Side-chain replacements in a nanobody against a GIY-YIG domain protein

The starting design is a 126-residue nanobody that sits against a GIY-YIG domain-containing protein from Terriglobia, using its CDR2 and CDR3 loops. All structures and binding effects here come from computation, not measurement.

Target: MPFEQITPRPFTAEGVHTYAPSVGGVYGISNAREWIYIGHTDNIRRALLDHFQDAGSDLMRKKPQGFVYEVCDELRCLSRQNRLVLEYEPACNRRSHGDR

Starting nanobody: QVQLVESGGGSVQAGGSLRLSCAASGNISSFNRVGWFRQAPGKEREGVAALMRFFPEPYYADSVKGRFTVSLDNAKNTVYLQMNSLKPEDTALYYCAAGDRRRGGDVARPSAYDYWGQGTQVTVSA

Backbone model:
């Protein structure tokens, strides 16, 4: 099941502050070329802003341009994220040893 | 059962313009990506321009940014590639591609697409 019909918002600190809610849910990050990352969180705004603090990450090296989100309760967010990752095949959702 | 048919190729002098068209037999709004690729002799097929559904900006290869524009006409069920300021290096067989089986993958890569046209030749003379 895809993200709802939400137009991607600008992936900038200003865009995140303007559009991202401070509630739990799942989110996706993309550019014009591919989906980059899909995550779940108890605070969508905080999670999106945290990515800017890791400018050397593989995610940020992909030069993200937009984000989407979907509000969901905490108990369902992980399974929702897992289904979305299978659907969208984001470039940076790799697991490694020690990864949570 | 999707068919894609390219047209509008031809020969032009450097600095000239061409507009490629790609007519789709299926409903073009059902695709989640459409793209243009090109292949010069002895080279691999490379992504030129693409539209990913719901993303507001098209993808362009660095070599064509500012010169090429991809667009979509839903009423005519057609994808266009406007090519301006053409260079001899743009000489290639140009392919239209579309995909509806995957929501992921890199739209610059051929593996992201399910349907391909037969190609239209573009030749740019010095």
């Amino acid at each position: 099941m895809p993200f709802e019909q939400i137009t991607p918002r600008p992936f900038t600190a200003e865009g995140v502050h303007t559009y991202a809610p401070s509630v739990g849910g799942v989110y996706g990050i993309s550019n014009a070329r591919e989906w980059i990352y899909i995550g779940h969180t108890d605070n969508i705004r905080r999670a999106l802003l945290d990515h800017f603090q890791d400018a050397g990450s593989d995610l940020m090296r992909k030069k993200p341009q937009g984000f989407v989100y979907e509000v969901c309760d905490e108990l369902r967010c992980l399974s929702r994220q897992n289904r979305l990752v299978l659907e969208y095949e984001p470039a940076c959702n790799r697991r490694s040893h020690g990864d949570r | 059962q999707v068919q894609l048919v390219e047209s509008g190729g031809g020969s032009v002098q450097a600095g000239g313009s061409l507009r490629l068209s790609c007519a789709a037999s299926g409903n073009i709004s059902s695709f989640n990506r459409v793209g243009w690729f090109r292949q010069a002799p002895g080279k691999e097929r490379e992504g030129v321009a693409a539209l990913m559904r719901f993303f507001p900006e098209p993808y362009y290869a660095d070599s064509v940014k500012g010169r090429f524009t991809v667009s979509l006409d839903n009423a005519k069920n057609t994808v266009y590639l406007q090519m301006n300021s053409l260079k001899p290096e743009d000489t290639a067989l140009y392919y239209c591609a579309a995909g509806d089986r995957r929501r992921g993958g890199d739209v610059a890569r051929p593996s992201a697409y399910d349907y391909w046209g037969q190609g239209t030749q573009v030749t740019v003379s010095a």

Residues are numbered sequentially along each chain, not by an antibody scheme. In CDR2, Met52, Phe55, Pro56 and Tyr59 cover the target's Pro8, Gln65 and Asn31 to Glu34, while Glu57 hydrogen-bonds to Gln65. In CDR3, Arg102, Arg103 and Asp106 form salt bridges with the target's Glu89, Glu87 and Arg33, respectively. Each mutant is made from, and compared with, the best design so far: the incumbent.

Mutant 1 puts leucine in place of Phe55 and methionine in place of Gly104. The predicted call is much weaker binding. In the incumbent, Phe55 lies against the target's Asn31, Ala32 and Gln65, and Gly104 grazes Glu87, Tyr88 and Glu89. The mutant has no reliable placement on the target, and either replacement could be responsible.

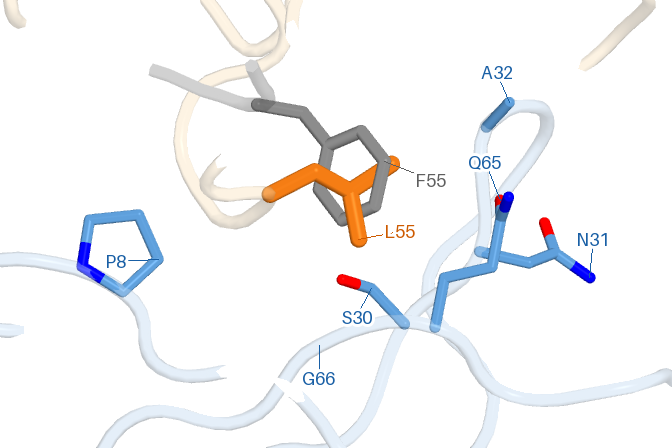
Leucine (orange) in place of Phe55 (gray), with target residues including Asn31, Ala32 and Gln65 in blue. Here and below, any dashes link polar atoms that lie close in one sampled model; only those that persist from model to model count as bonds in the text.

Mutant 2 has phenylalanine in place of the nanobody's Val34, in CDR1. From what the model says, this likely diminishes binding sharply. The valine makes no steady target contact, so contacts do not explain why the mutant finds no dependable fit. A bulky ring may disturb the nanobody's own packing.

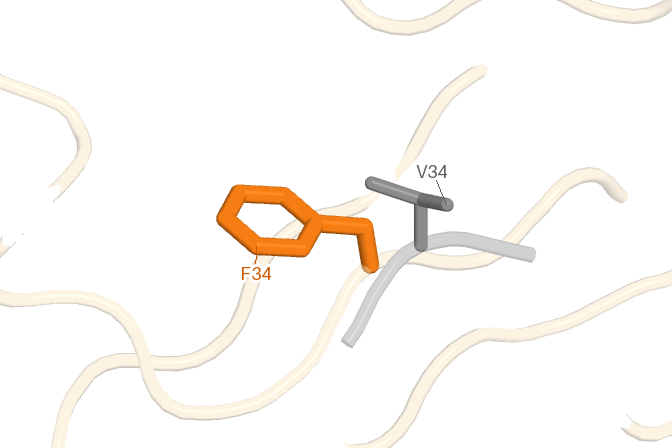
Phenylalanine in place of Val34, with no target residue near enough to draw.

Mutant 3 carries phenylalanine in place of Arg102. For this variant, binding is expected to deteriorate greatly. An uncharged ring cannot reproduce arginine's salt bridge to the target's Glu89, which may be why no convincing complex emerges.

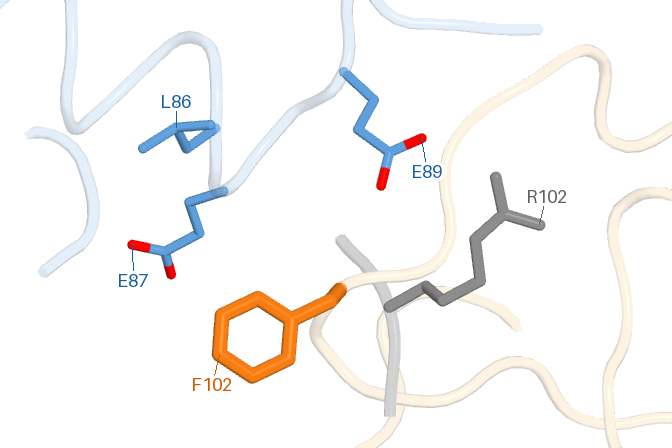
Phenylalanine in place of Arg102, beside the target's Leu86, Glu87 and Glu89.

Mutant 4 tries aspartate in place of Arg102. The prediction is a large loss of binding. The side chain that paired with the target's Glu89 turns negative, probably trading attraction for repulsion, and the nanobody's position becomes uncertain.

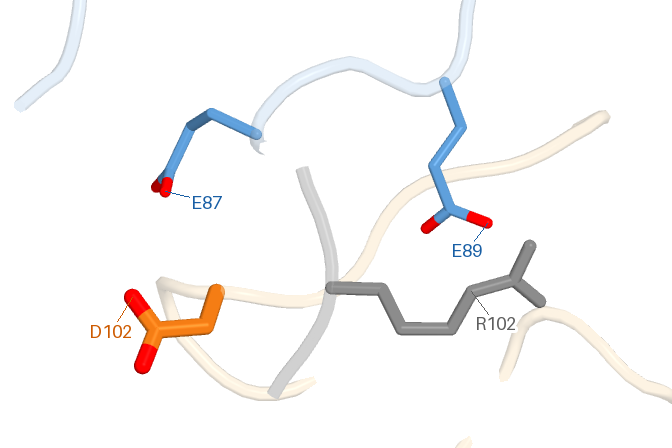
Aspartate in place of Arg102, laid onto the incumbent's pose near the target's Glu87 and Glu89.

Mutant 5 combines valine in place of Phe54 with phenylalanine in place of Tyr59. The model says binding likely diminishes. Phe54 only brushes the target's Pro8, whereas the valine rests against Trp35. Phe59 keeps tyrosine's contacts with the target's Ala32 and Arg33. Losing the ring at 54 or the hydroxyl at 59 could account for the decline.

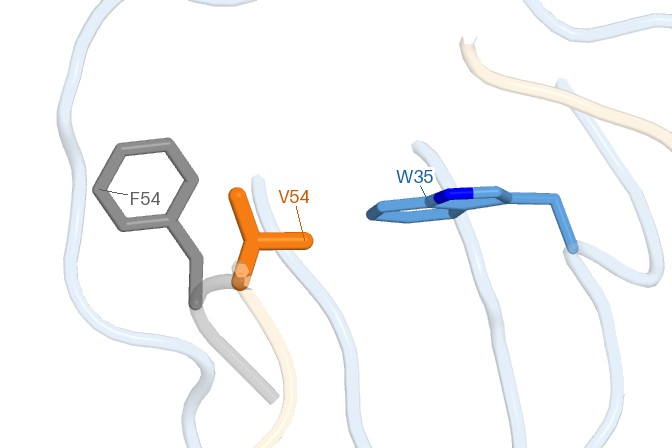
Valine in place of Phe54, next to the target's Trp35.

Mutant 6 has aspartate in place of Gly105. Binding is expected to deteriorate severely. The glycine lightly touches the target's Arg33, Glu34, Tyr88 and Glu89, and the mutant cannot be positioned with confidence. An acid may be unwelcome near these glutamates, or the loop may need glycine's flexibility.

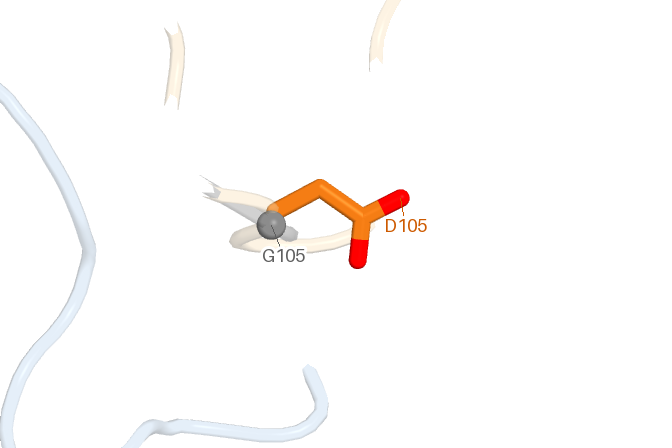
Aspartate in place of Gly105, with no target residue within drawing range.

Mutant 7 pairs tyrosine in place of Phe55 with alanine in place of Tyr59. The predicted call is greatly reduced binding. The original rings together cover the target's Asn31, Ala32, Arg33 and Gln65. With a hydroxyl added to one and the other removed, no trustworthy arrangement remains, though the two effects cannot be separated.

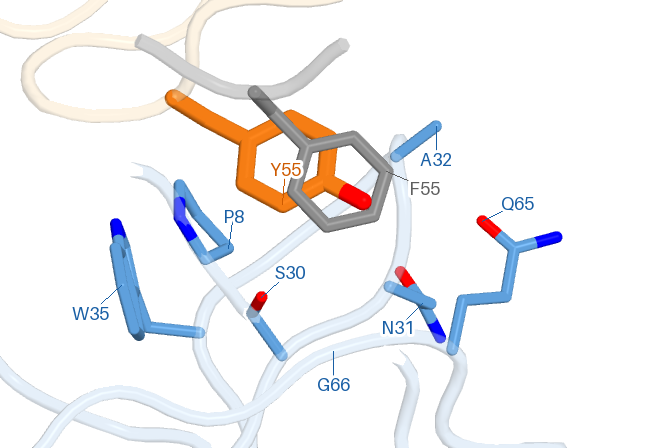
Tyrosine in place of Phe55, among target residues including Asn31, Ala32, Trp35 and Gln65.

Mutant 8 puts asparagine in place of Arg102. According to the model, this likely diminishes binding. Asparagine touches the target's Glu87 but gives up the salt bridge to Glu89. The neighbouring Arg103 now lies against Glu89, losing its own bridge to Glu87 and its contact with Pro2. The two arginines seem to work as a unit.

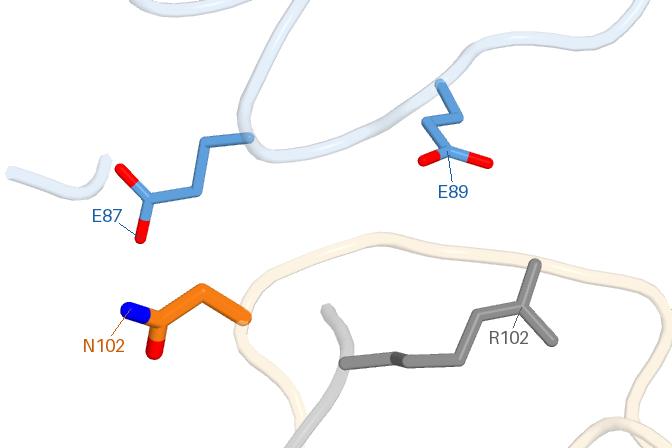
Asparagine in place of Arg102, near the target's Glu87 and Glu89.

Mutant 9 carries glutamate in place of Pro56. For this variant, predicted binding deteriorates steeply. Proline rests on the target's Pro8, whereas glutamate meets Ile6 and hydrogen-bonds to Thr7 in a shifted pose. The nanobody's Arg53 gains a salt bridge to Glu87, but Met52 leaves Glu34 and Phe55 leaves Asn31 and Ala32. The new polar contacts apparently cannot make up for the original fit.

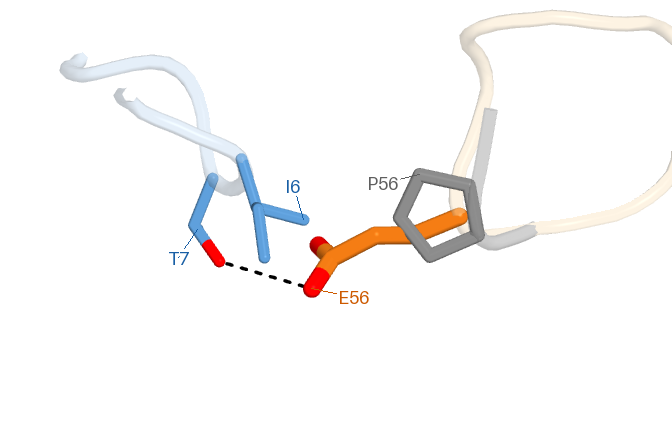
Glutamate in place of Pro56 by the target's Ile6 and Thr7, with the incumbent laid onto the new pose.

Mutant 10 has serine in place of Phe55 and asparagine in place of Asp106. The prediction is reduced binding. Serine exchanges the ring's broad contact for a hydrogen bond to the backbone of the target's Asn31. Asparagine still touches Arg33 and avoids the like charge of Glu34, but forfeits the salt bridge. The nanobody's Glu57 also loses its bond to Gln65. Either replacement may carry the cost.

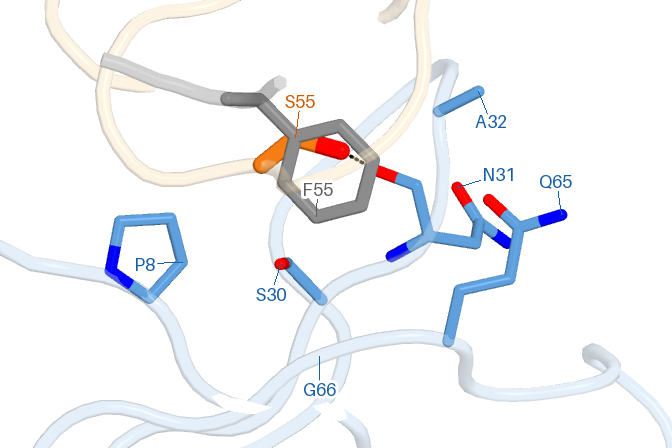
Serine in place of Phe55, facing target residues including Asn31, Ala32 and Gln65.

Mutant 11 combines isoleucine in place of Phe55 with arginine in place of Gly104. The model points to a large drop in binding. A branched side chain succeeds the flat ring on the target's Asn31, Ala32 and Gln65, and a long one succeeds glycine near Glu87 and Glu89. Despite the complementary charge, no reliable binding mode appears, and the cause could lie at either position.

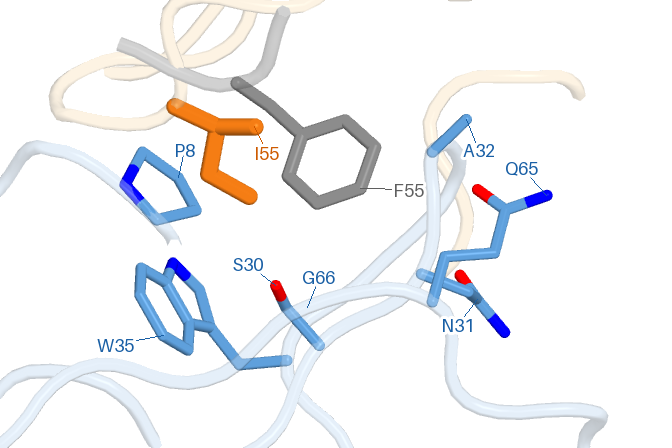
Isoleucine in place of Phe55, with the target's Pro8, Asn31, Ala32 and Gln65 among those drawn.

Mutant 12 tries serine in place of Gly104. Binding is expected to deteriorate greatly. Glycine only skims the target's Glu87 to Glu89, yet even this small addition leaves the docking uncertain. The loop may need a backbone shape, or a clearance, that only glycine allows. That could also explain mutants 1 and 11 without involving Phe55.

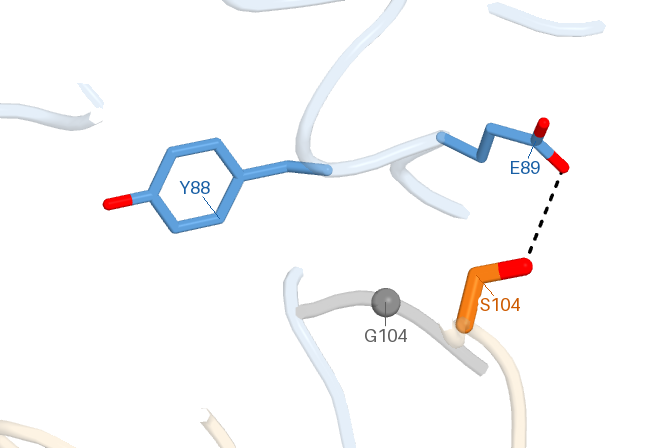
Serine in place of Gly104, close to the target's Tyr88 and Glu89.

Mutant 13 puts leucine in place of Arg103 and glutamate in place of Asp106. The predicted call is far weaker binding. Leucine keeps contact with the target's Pro2, Glu87 and Tyr88, but cannot form the salt bridge to Glu87. Glutamate preserves the bridge to Arg33 while pressing against the like-charged Glu34. Both changes plausibly worsen the charge pairing.

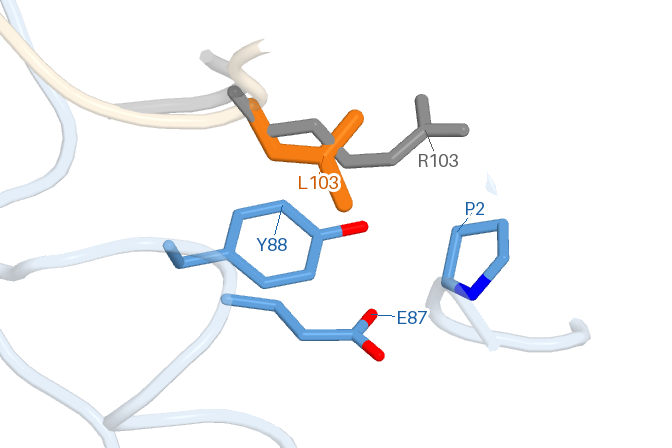
Leucine in place of Arg103, against the target's Pro2, Glu87 and Tyr88.

Mutant 14 has glutamine in place of Arg102. From what the model says, binding likely diminishes. Glutamine is fairly long and polar, yet it holds no steady target contact where arginine bridged to Glu89. Every replacement tried here removes the positive charge and fares worse, suggesting that the charge is what counts.

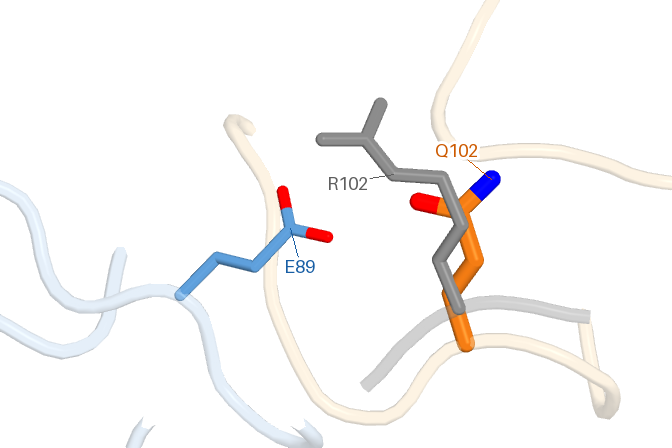
Glutamine in place of Arg102, near the target's Glu89.

Mutant 15 carries alanine in place of Val107 and serine in place of Ala112. For this variant, predicted binding improves. Like valine, Ala107 touches the target's Arg33 and forms a backbone-to-backbone hydrogen bond with it, which needs no large side chain. Position 112 has no steady target contact before or after. In CDR2, Phe54 takes over from Met52 against the target's Glu34, and Glu57 releases Gln65. The contacts do not reveal which replacement helps. Both are carried forward in the new incumbent.

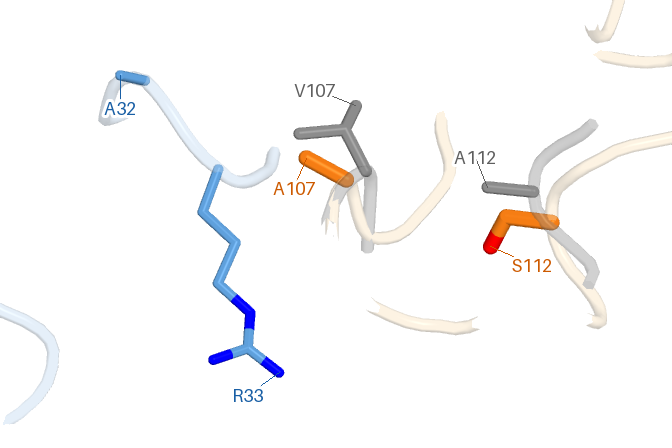
Alanine in place of Val107 and serine in place of Ala112, shown with the target's Ala32 and Arg33.

Mutant 16 adds tyrosine in place of Phe54. The prediction is enhanced binding. The ring stays against the target's Ser30, Glu34 and Trp35, and the residue now also hydrogen-bonds to the backbone at Asn31 and Glu34, although the nanobody's Phe55 loses touch with Ser30. The hydroxyl probably adds polar anchoring to a ring that already fits. This replacement is kept.

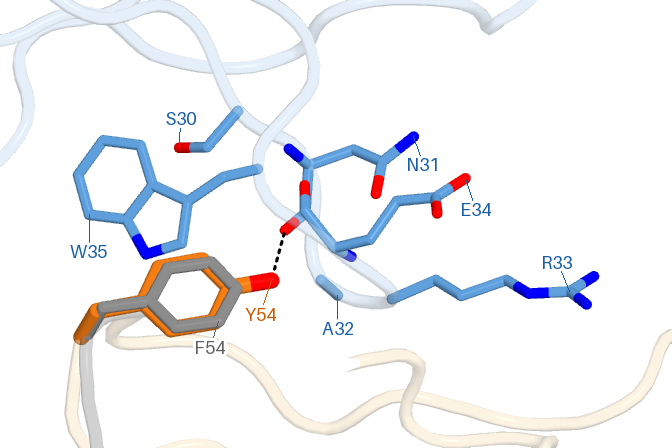
Tyrosine in place of Phe54, along the target's Ser30 to Trp35.

The best design overall is mutant 16, which differs from the start by Tyr54, Ala107 and Ser112. It is predicted to bind better than the starting nanobody, with a confidently modelled interface.

Final nanobody: QVQLVESGGGSVQAGGSLRLSCAASGNISSFNRVGWFRQAPGKEREGVAALMRYFPEPYYADSVKGRFTVSLDNAKNTVYLQMNSLKPEDTALYYCAAGDRRRGGDAARPSSYDYWGQGTQVTVSA

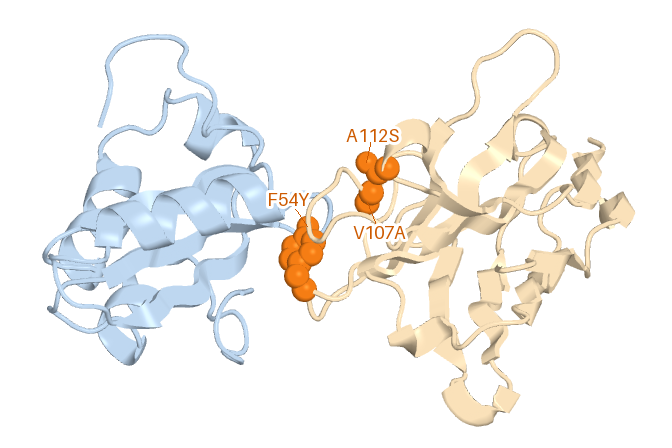
The whole final complex, with the target pale blue, the nanobody pale orange and the changed side chains as orange spheres.

Against this target, the predictions favor aromatic cover over the stretch from Ser30 to Trp35. On the nanobody, that means tyrosine at 54 for both packing and backbone hydrogen bonds, with Pro56 resting on the target's Pro8. Phe55 and Tyr59 are worth keeping, although neither was changed alone.

They also favor matched charges in CDR3: Arg102 for the target's Glu89 and, on less direct evidence, Arg103 for Glu87 and Asp106 for Arg33. Alanine at 107 is enough to keep the backbone bond to Arg33, and is favored together with Ser112. The changes to avoid in the nanobody are loss of the positive charge at 102, a side chain at 104, an acid at 56 or 105, and a bulky ring at 34.